A nanobody against an HSF-type DNA-binding domain

How can a few protein loops grip a surface that mixes oily patches with charges of both signs? The target, an HSF-type DNA-binding domain-containing protein from Camelineae, poses this problem at a largely helical site. A binder must cover nonpolar surface without cutting charged groups off from water, unless it offers them partners. Every structure and binding effect here is a computed prediction and may be mistaken.

The target sequence is MVHNFQRGLPSFYTRVYQIVDDPSLDSIVSWSGSNNGFIIWNVGEFCRKILPTSLEFGINFSKFYSRLSSHGFNRVKGPGKLQFQHEYFVRDRPELLRMMMAQVLTAKRNAKKAKAKARRDRVQVEGLLKHLQI

The starting nanobody is QVQLVESGGGSAQPGGSLRLSCAVSGSLIILRPIGWFRQAPGKQRELVARIRVKDLSINYADSVKGRFTISRDNGWNTVYLQSNSLKPEDSAVYYCNVRAFDIDSGGVYDYWGQGTQVTVSS

Numbering runs sequentially along each chain and follows no antibody scheme. At the outset, the nanobody's CDR1 loop lies near target Thr14, Tyr17 and Gln18, its CDR2 near Asp21 and Pro23, and its CDR3 along the stretch from Pro94 to Arg98. This nanobody is the current lead until another design surpasses it.

1. What happens with D55L/L56N in CDR2? The pair is predicted to weaken binding greatly. In the current lead, binder Leu56 rests on target Pro23 and Ser24, while binder Asp55 only grazes Pro23. No reliable pose emerges for the new design, so its contacts are unknown. Polar asparagine may cover the proline ring less well than leucine, although either mutation could be responsible.

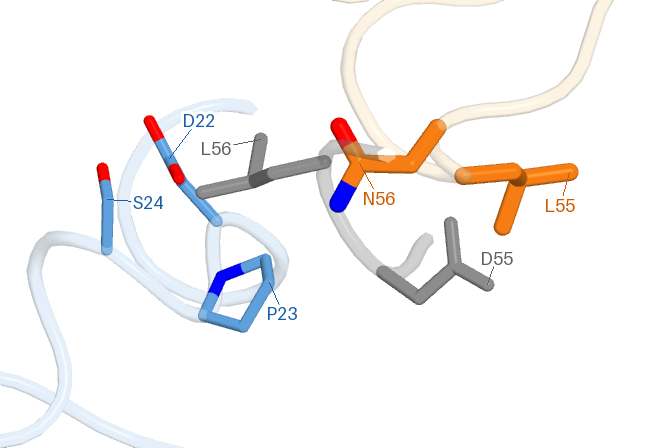
D55L/L56N near target Asp22, Pro23 and Ser24, with old side chains gray, new ones orange and target residues blue. These views use one predicted model apiece and draw its polar contacts as dashes; the text goes by what most predictions agree on, which may be fewer bonds.

2. How does I30H/F101K, spanning CDR1 and CDR3, fare? It is predicted to weaken binding sharply, leaving the arrangement uncertain. Binder Ile30 hydrogen-bonds through its backbone to target Gln18, and binder Phe101 lies against Pro94, Glu95 and Arg98. Lysine might pair with Glu95, but it gives up a flat ring and brings positive charge toward Arg98, a plausible net cost.

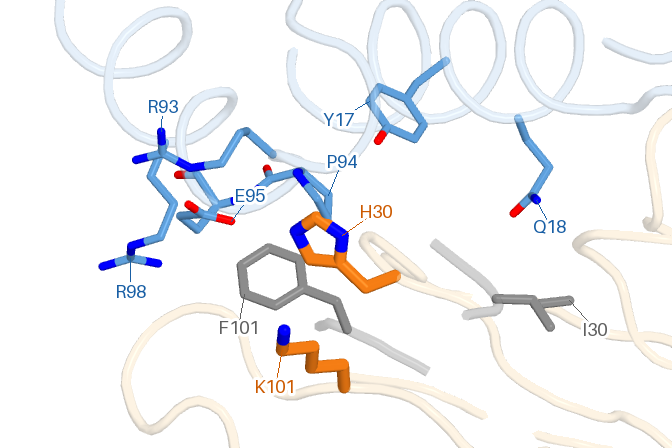
I30H/F101K overlaid on the earlier pose, with target Gln18, Pro94, Glu95 and Arg98.

3. What about G26V/I30T, both in CDR1? Binding is again predicted to weaken substantially, with no trustworthy pose. Binder Gly26 has no lasting target contact, and threonine could in principle keep Ile30's backbone bond to target Gln18. The contacts therefore leave the loss unexplained, though replacing flexible glycine with branched valine could distort the loop.

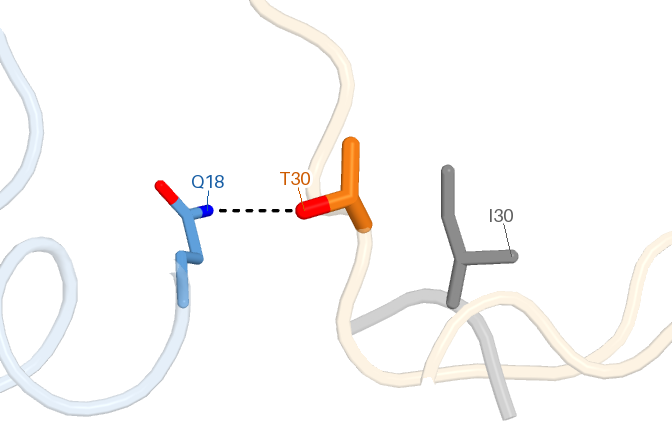
I30T beside target Gln18.

4. Where does I29L/I103E/D104L take us? These mutations are predicted to weaken binding severely, and the placement becomes doubtful. Binder Ile29 nestles against target Thr14, Tyr17 and Pro94, and binder Ile103 against Thr14 and Leu97. The backbones of Ile103 and Asp104 both bond to target Arg98. Glutamate at 103 would push a charge into a largely nonpolar contact, which is one likely liability.

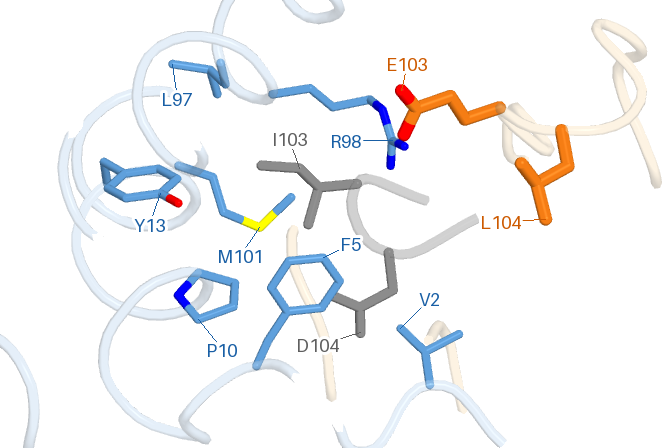
I103E/D104L superimposed on the earlier pose, near target Pro10, Tyr13, Leu97 and Arg98.

5. And F101Y/I103L/G106D, all within CDR3? This combination is predicted to strengthen binding. Binder Gly106 scarcely reaches target Arg98, whereas Asp106 lies against it and forms a salt bridge. Leu103 keeps isoleucine's contacts and adds packing on target Pro10 and Arg98, while Tyr101 stays on Pro94 and Glu95 but leaves Arg98. Elsewhere, binder Ser27 gains a hydrogen bond to the backbone of target Ser11, and binder Asp104 trades its Arg98 bond for contact with Pro10. The charge pair and broader packing may both help, but the credit cannot be divided. This design becomes the current lead.

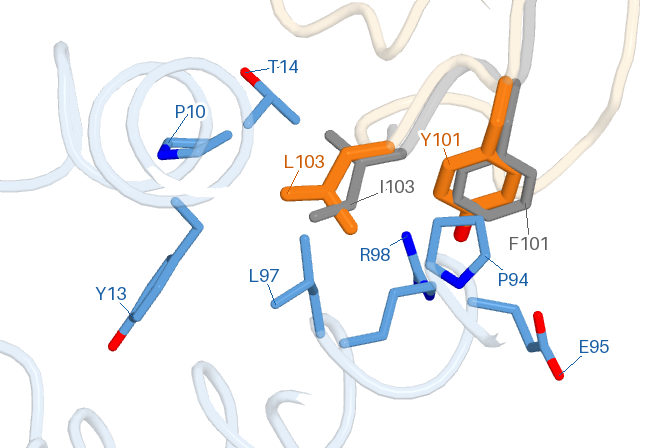
F101Y/I103L among target Pro10, Thr14, Pro94, Glu95, Leu97 and Arg98.

6. What follows from I29V/K54R, in CDR1 and CDR2? The design is predicted to weaken binding markedly and has no dependable pose. Binder Lys54 forms salt bridges with target Asp21 and Asp92, and arginine retains the charge needed for them. Valine, one carbon smaller than isoleucine, might leave a gap against target Tyr17 and Pro94, but the two effects cannot be separated.

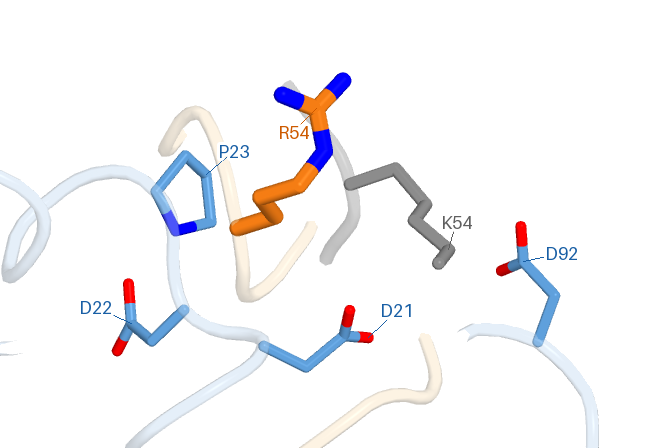
K54R laid over the earlier pose, with target Asp21 and Asp92.

7. What does I29S/L103I do? It is predicted to weaken binding by a wide margin, with the geometry unresolved. Serine would remove most of the hydrocarbon that binder Ile29 presents to target Thr14, Tyr17 and Pro94. Isoleucine at 103 already fits beside target Leu97 in the starting nanobody, so suspicion falls more on the serine.

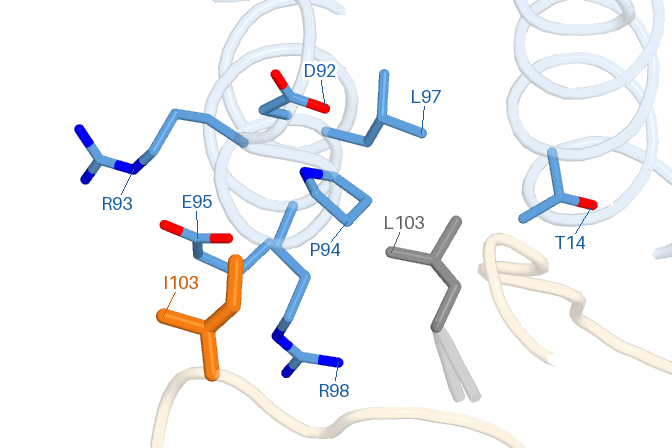
L103I overlaid on the earlier pose, beside target Thr14, Leu97 and Arg98.

8. Now consider I29L/K54L/Y101W: what would you expect? Together they are predicted to weaken binding greatly, and no convincing complex forms. Leucine at binder position 54 cannot make salt bridges to target Asp21 and Asp92, the most evident chemical loss. The other mutations reshape the side chains flanking target Pro94 and may contribute too.

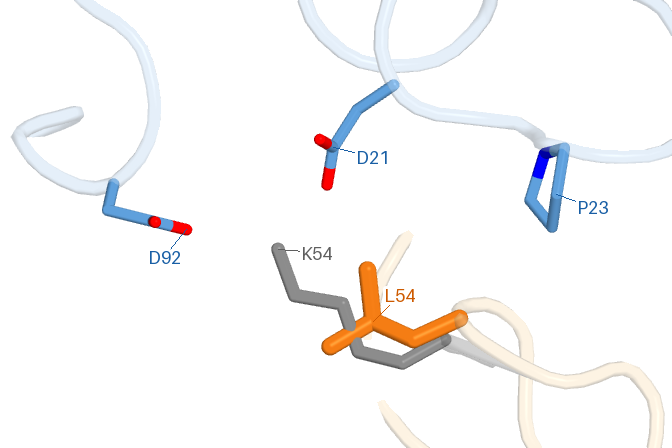
K54L placed on the earlier pose, near target Asp21, Pro23 and Asp92.

9. How does the interface respond to I29K/Y101N/D106S? Here the changes are predicted to weaken binding steeply, leaving the pose in doubt. Binder Lys29 would carry charge toward target Tyr17 and Pro94, Asn101 lacks the ring that covers Pro94, and Ser106 has no charge to pair with Arg98. Any of these could be costly.

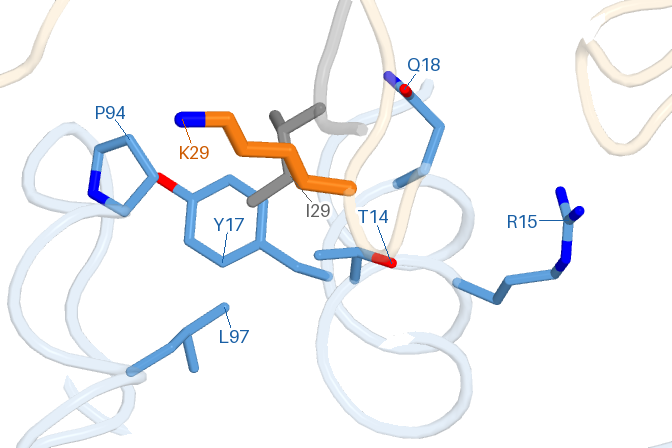
I29K superimposed on the earlier pose, among target Thr14, Tyr17 and Pro94.

10. What is the effect of I29V/V53Y? This pair is predicted to weaken binding considerably, without a settled pose. Binder Val53 merely brushes target Gln18 and Pro23, and a bulky tyrosine might crowd that edge. Valine at 29 also appears in design 6, which suggests, without proving, that trimming this contact with target Tyr17 hurts.

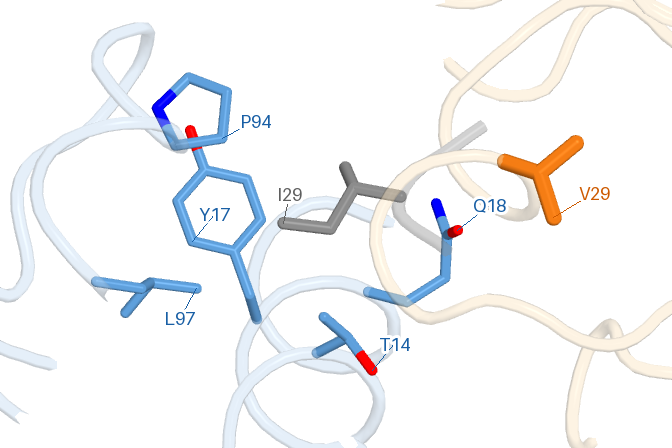
I29V laid over the earlier pose, with target Thr14, Tyr17 and Pro94.

11. Suppose we make S27W/Y101V/L103H: what then? The trio is predicted to weaken binding heavily, and its placement is unreliable. Tryptophan lacks the small hydroxyl with which binder Ser27 bonds to target Ser11. Val101 offers less surface to target Pro94, and His103 puts a polar ring where leucine meets target Thr14 and Leu97. Poorer fit in both loops is a reasonable inference.

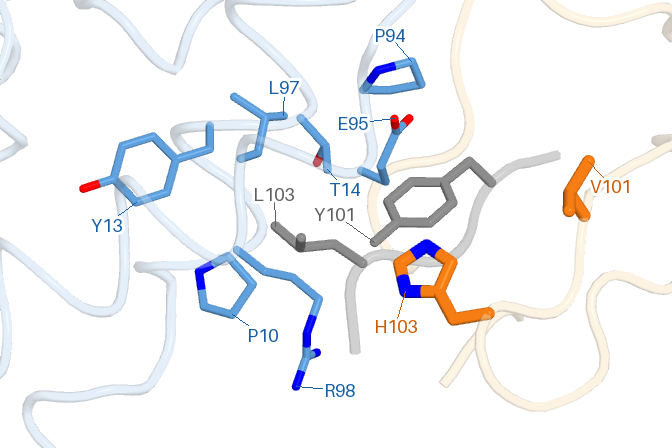
Y101V/L103H overlaid on the earlier pose, near target Thr14, Pro94, Leu97 and Arg98.

12. What comes of I29L/L103S/D104E? Once more, binding is predicted to weaken greatly, with no credible pose. Serine is too small to reproduce binder Leu103's packing on target Pro10, Thr14, Leu97 and Arg98, while Glu104 keeps a charge near Pro10. Every design so far that alters binder Ile29 fares badly, even with its isomer leucine, but none alters it alone.

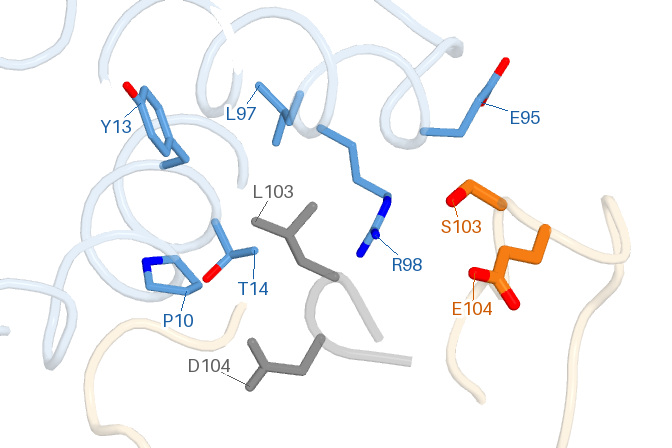
L103S/D104E placed on the earlier pose, beside target Pro10, Thr14, Leu97 and Arg98.

13. How about V53T/D104W, in CDR2 and CDR3? These mutations are predicted to strengthen binding. Binder Trp104 settles on target Gln6 and Met101, where aspartate lay on Pro10, and Thr53 only skims Gln18 and Asp21 through Pro23. The pose also shifts: binder Leu28 now meets target Tyr13 and Met101, Ile30 takes over Thr14 from Ile29, and Ser27 loses its bonds to Ser11. Covering methionine with a broad ring probably helps, though the threonine may matter as well. Both mutations pass into the current lead.

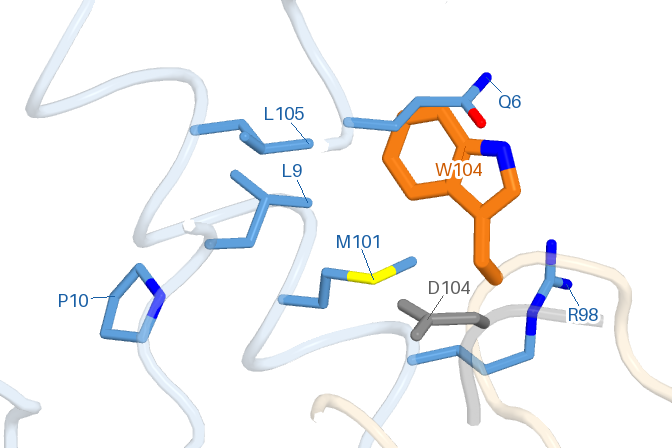
D104W with target Gln6, Pro10, Arg98 and Met101.

14. What does S27A/K54R bring? It is predicted to weaken binding sharply, and the pose becomes uncertain. Binder Ser27 now hardly touches target Leu9 and Ser11. Binder Lys54 still bridges Asp21 and Asp92, close to the like charge of target Arg91, and arginine preserves its charge. These contacts offer no clear explanation.

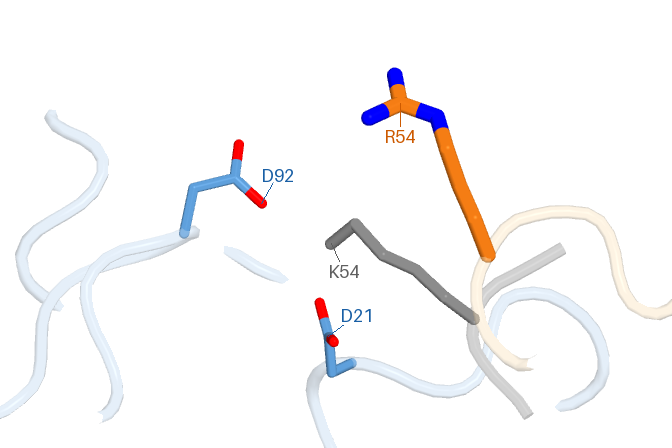
K54R superimposed on the earlier pose, with target Asp21 and Asp92.

15. And if the pair is G26D/K54R? That is predicted to weaken binding greatly, with no firm placement. Binder Gly26 still has no steady target partner, so the contacts say little. As in design 3, losing glycine might strain CDR1, but the arginine facing target Asp21 and Asp92 cannot be excluded as a cause.

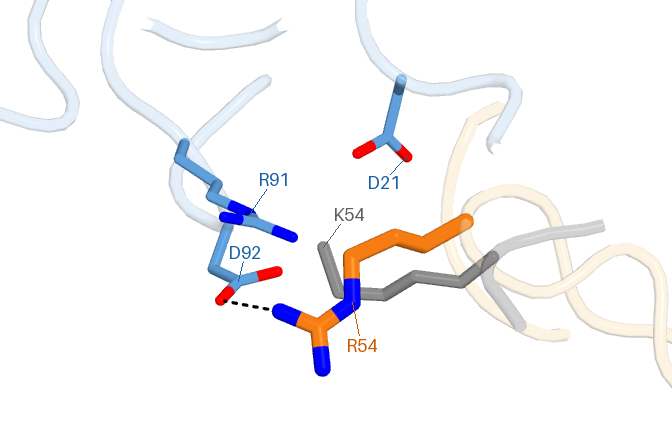
K54R near target Asp21, Arg91 and Asp92.

16. Which way does K54L/W104D go? It is predicted to weaken binding substantially and yields no secure pose. The binder gives up both the charge that pairs with target Asp21 and Asp92 and the ring that covers Gln6 and Met101. Earlier leads tolerate aspartate at 104, so the missing salt bridges, also absent from design 8, seem the likelier main cause.

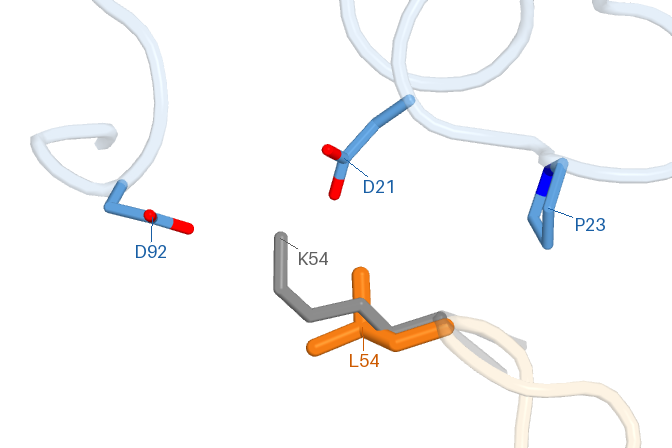
K54L overlaid on the earlier pose, beside target Asp21, Pro23 and Asp92.

17. What happens with P33A/K54R, in CDR1 and CDR2? The pair is predicted to strengthen binding. Binder Arg54 keeps both salt bridges to target Asp21 and Asp92, the close approach to Arg91 disappears, and binder Trp104 gains contact with target Phe5. Neither proline nor alanine at 33 steadily touches the target, so any effect there is probably indirect, perhaps through loop flexibility. Since K54R also occurs in three much poorer designs, its value may depend on the accompanying mutation. This design becomes the current lead.

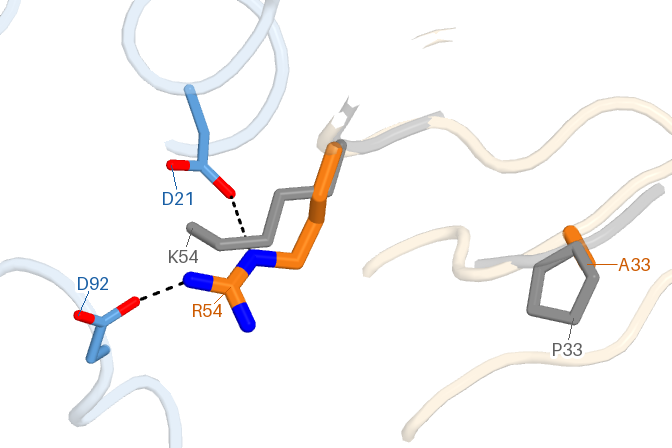
P33A/K54R with target Asp21 and Asp92.

The best design overall is design 17, carrying P33A/V53T/K54R/F101Y/I103L/D104W/G106D. It has a confidently modelled interface and is predicted to bind far more strongly than the starting nanobody.

Its sequence is QVQLVESGGGSAQPGGSLRLSCAVSGSLIILRAIGWFRQAPGKQRELVARIRTRDLSINYADSVKGRFTISRDNGWNTVYLQSNSLKPEDSAVYYCNVRAYDLWSDGVYDYWGQGTQVTVSS

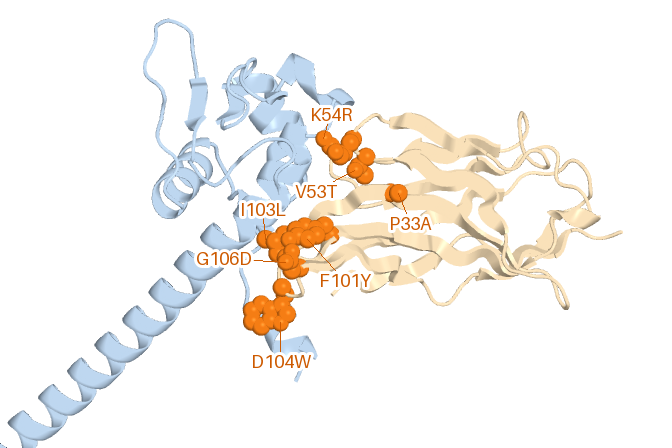
The whole final complex, with the target pale blue, the binder pale orange and side chains that differ from the start as orange spheres.

So what does this target want? The predictions favor a nonpolar core, with leucine at binder position 103 against target Tyr13, Thr14, Leu97 and Arg98, tryptophan at 104 over Phe5 and Met101, and an aromatic ring at 101 on Pro94 and Glu95. Binder Leu28, Ile30 and Leu31 extend this packing across target Tyr13, Tyr17 and Gln18, and Leu56 covers Pro23.

Around the core, they favor matched charges: a positive side chain at binder position 54 for target Asp21 and Asp92, aspartate at 106 for Arg98, and the unchanged framework Arg72 for Asp22. They argue against removing the charge at 54, putting polar or charged side chains at 103, or losing the ring at 101. Keeping binder Gly26 and Ile29 also looks prudent, although neither makes a notable target contact in the final model. Because the mutations always come in groups, each preference remains an inference from combinations.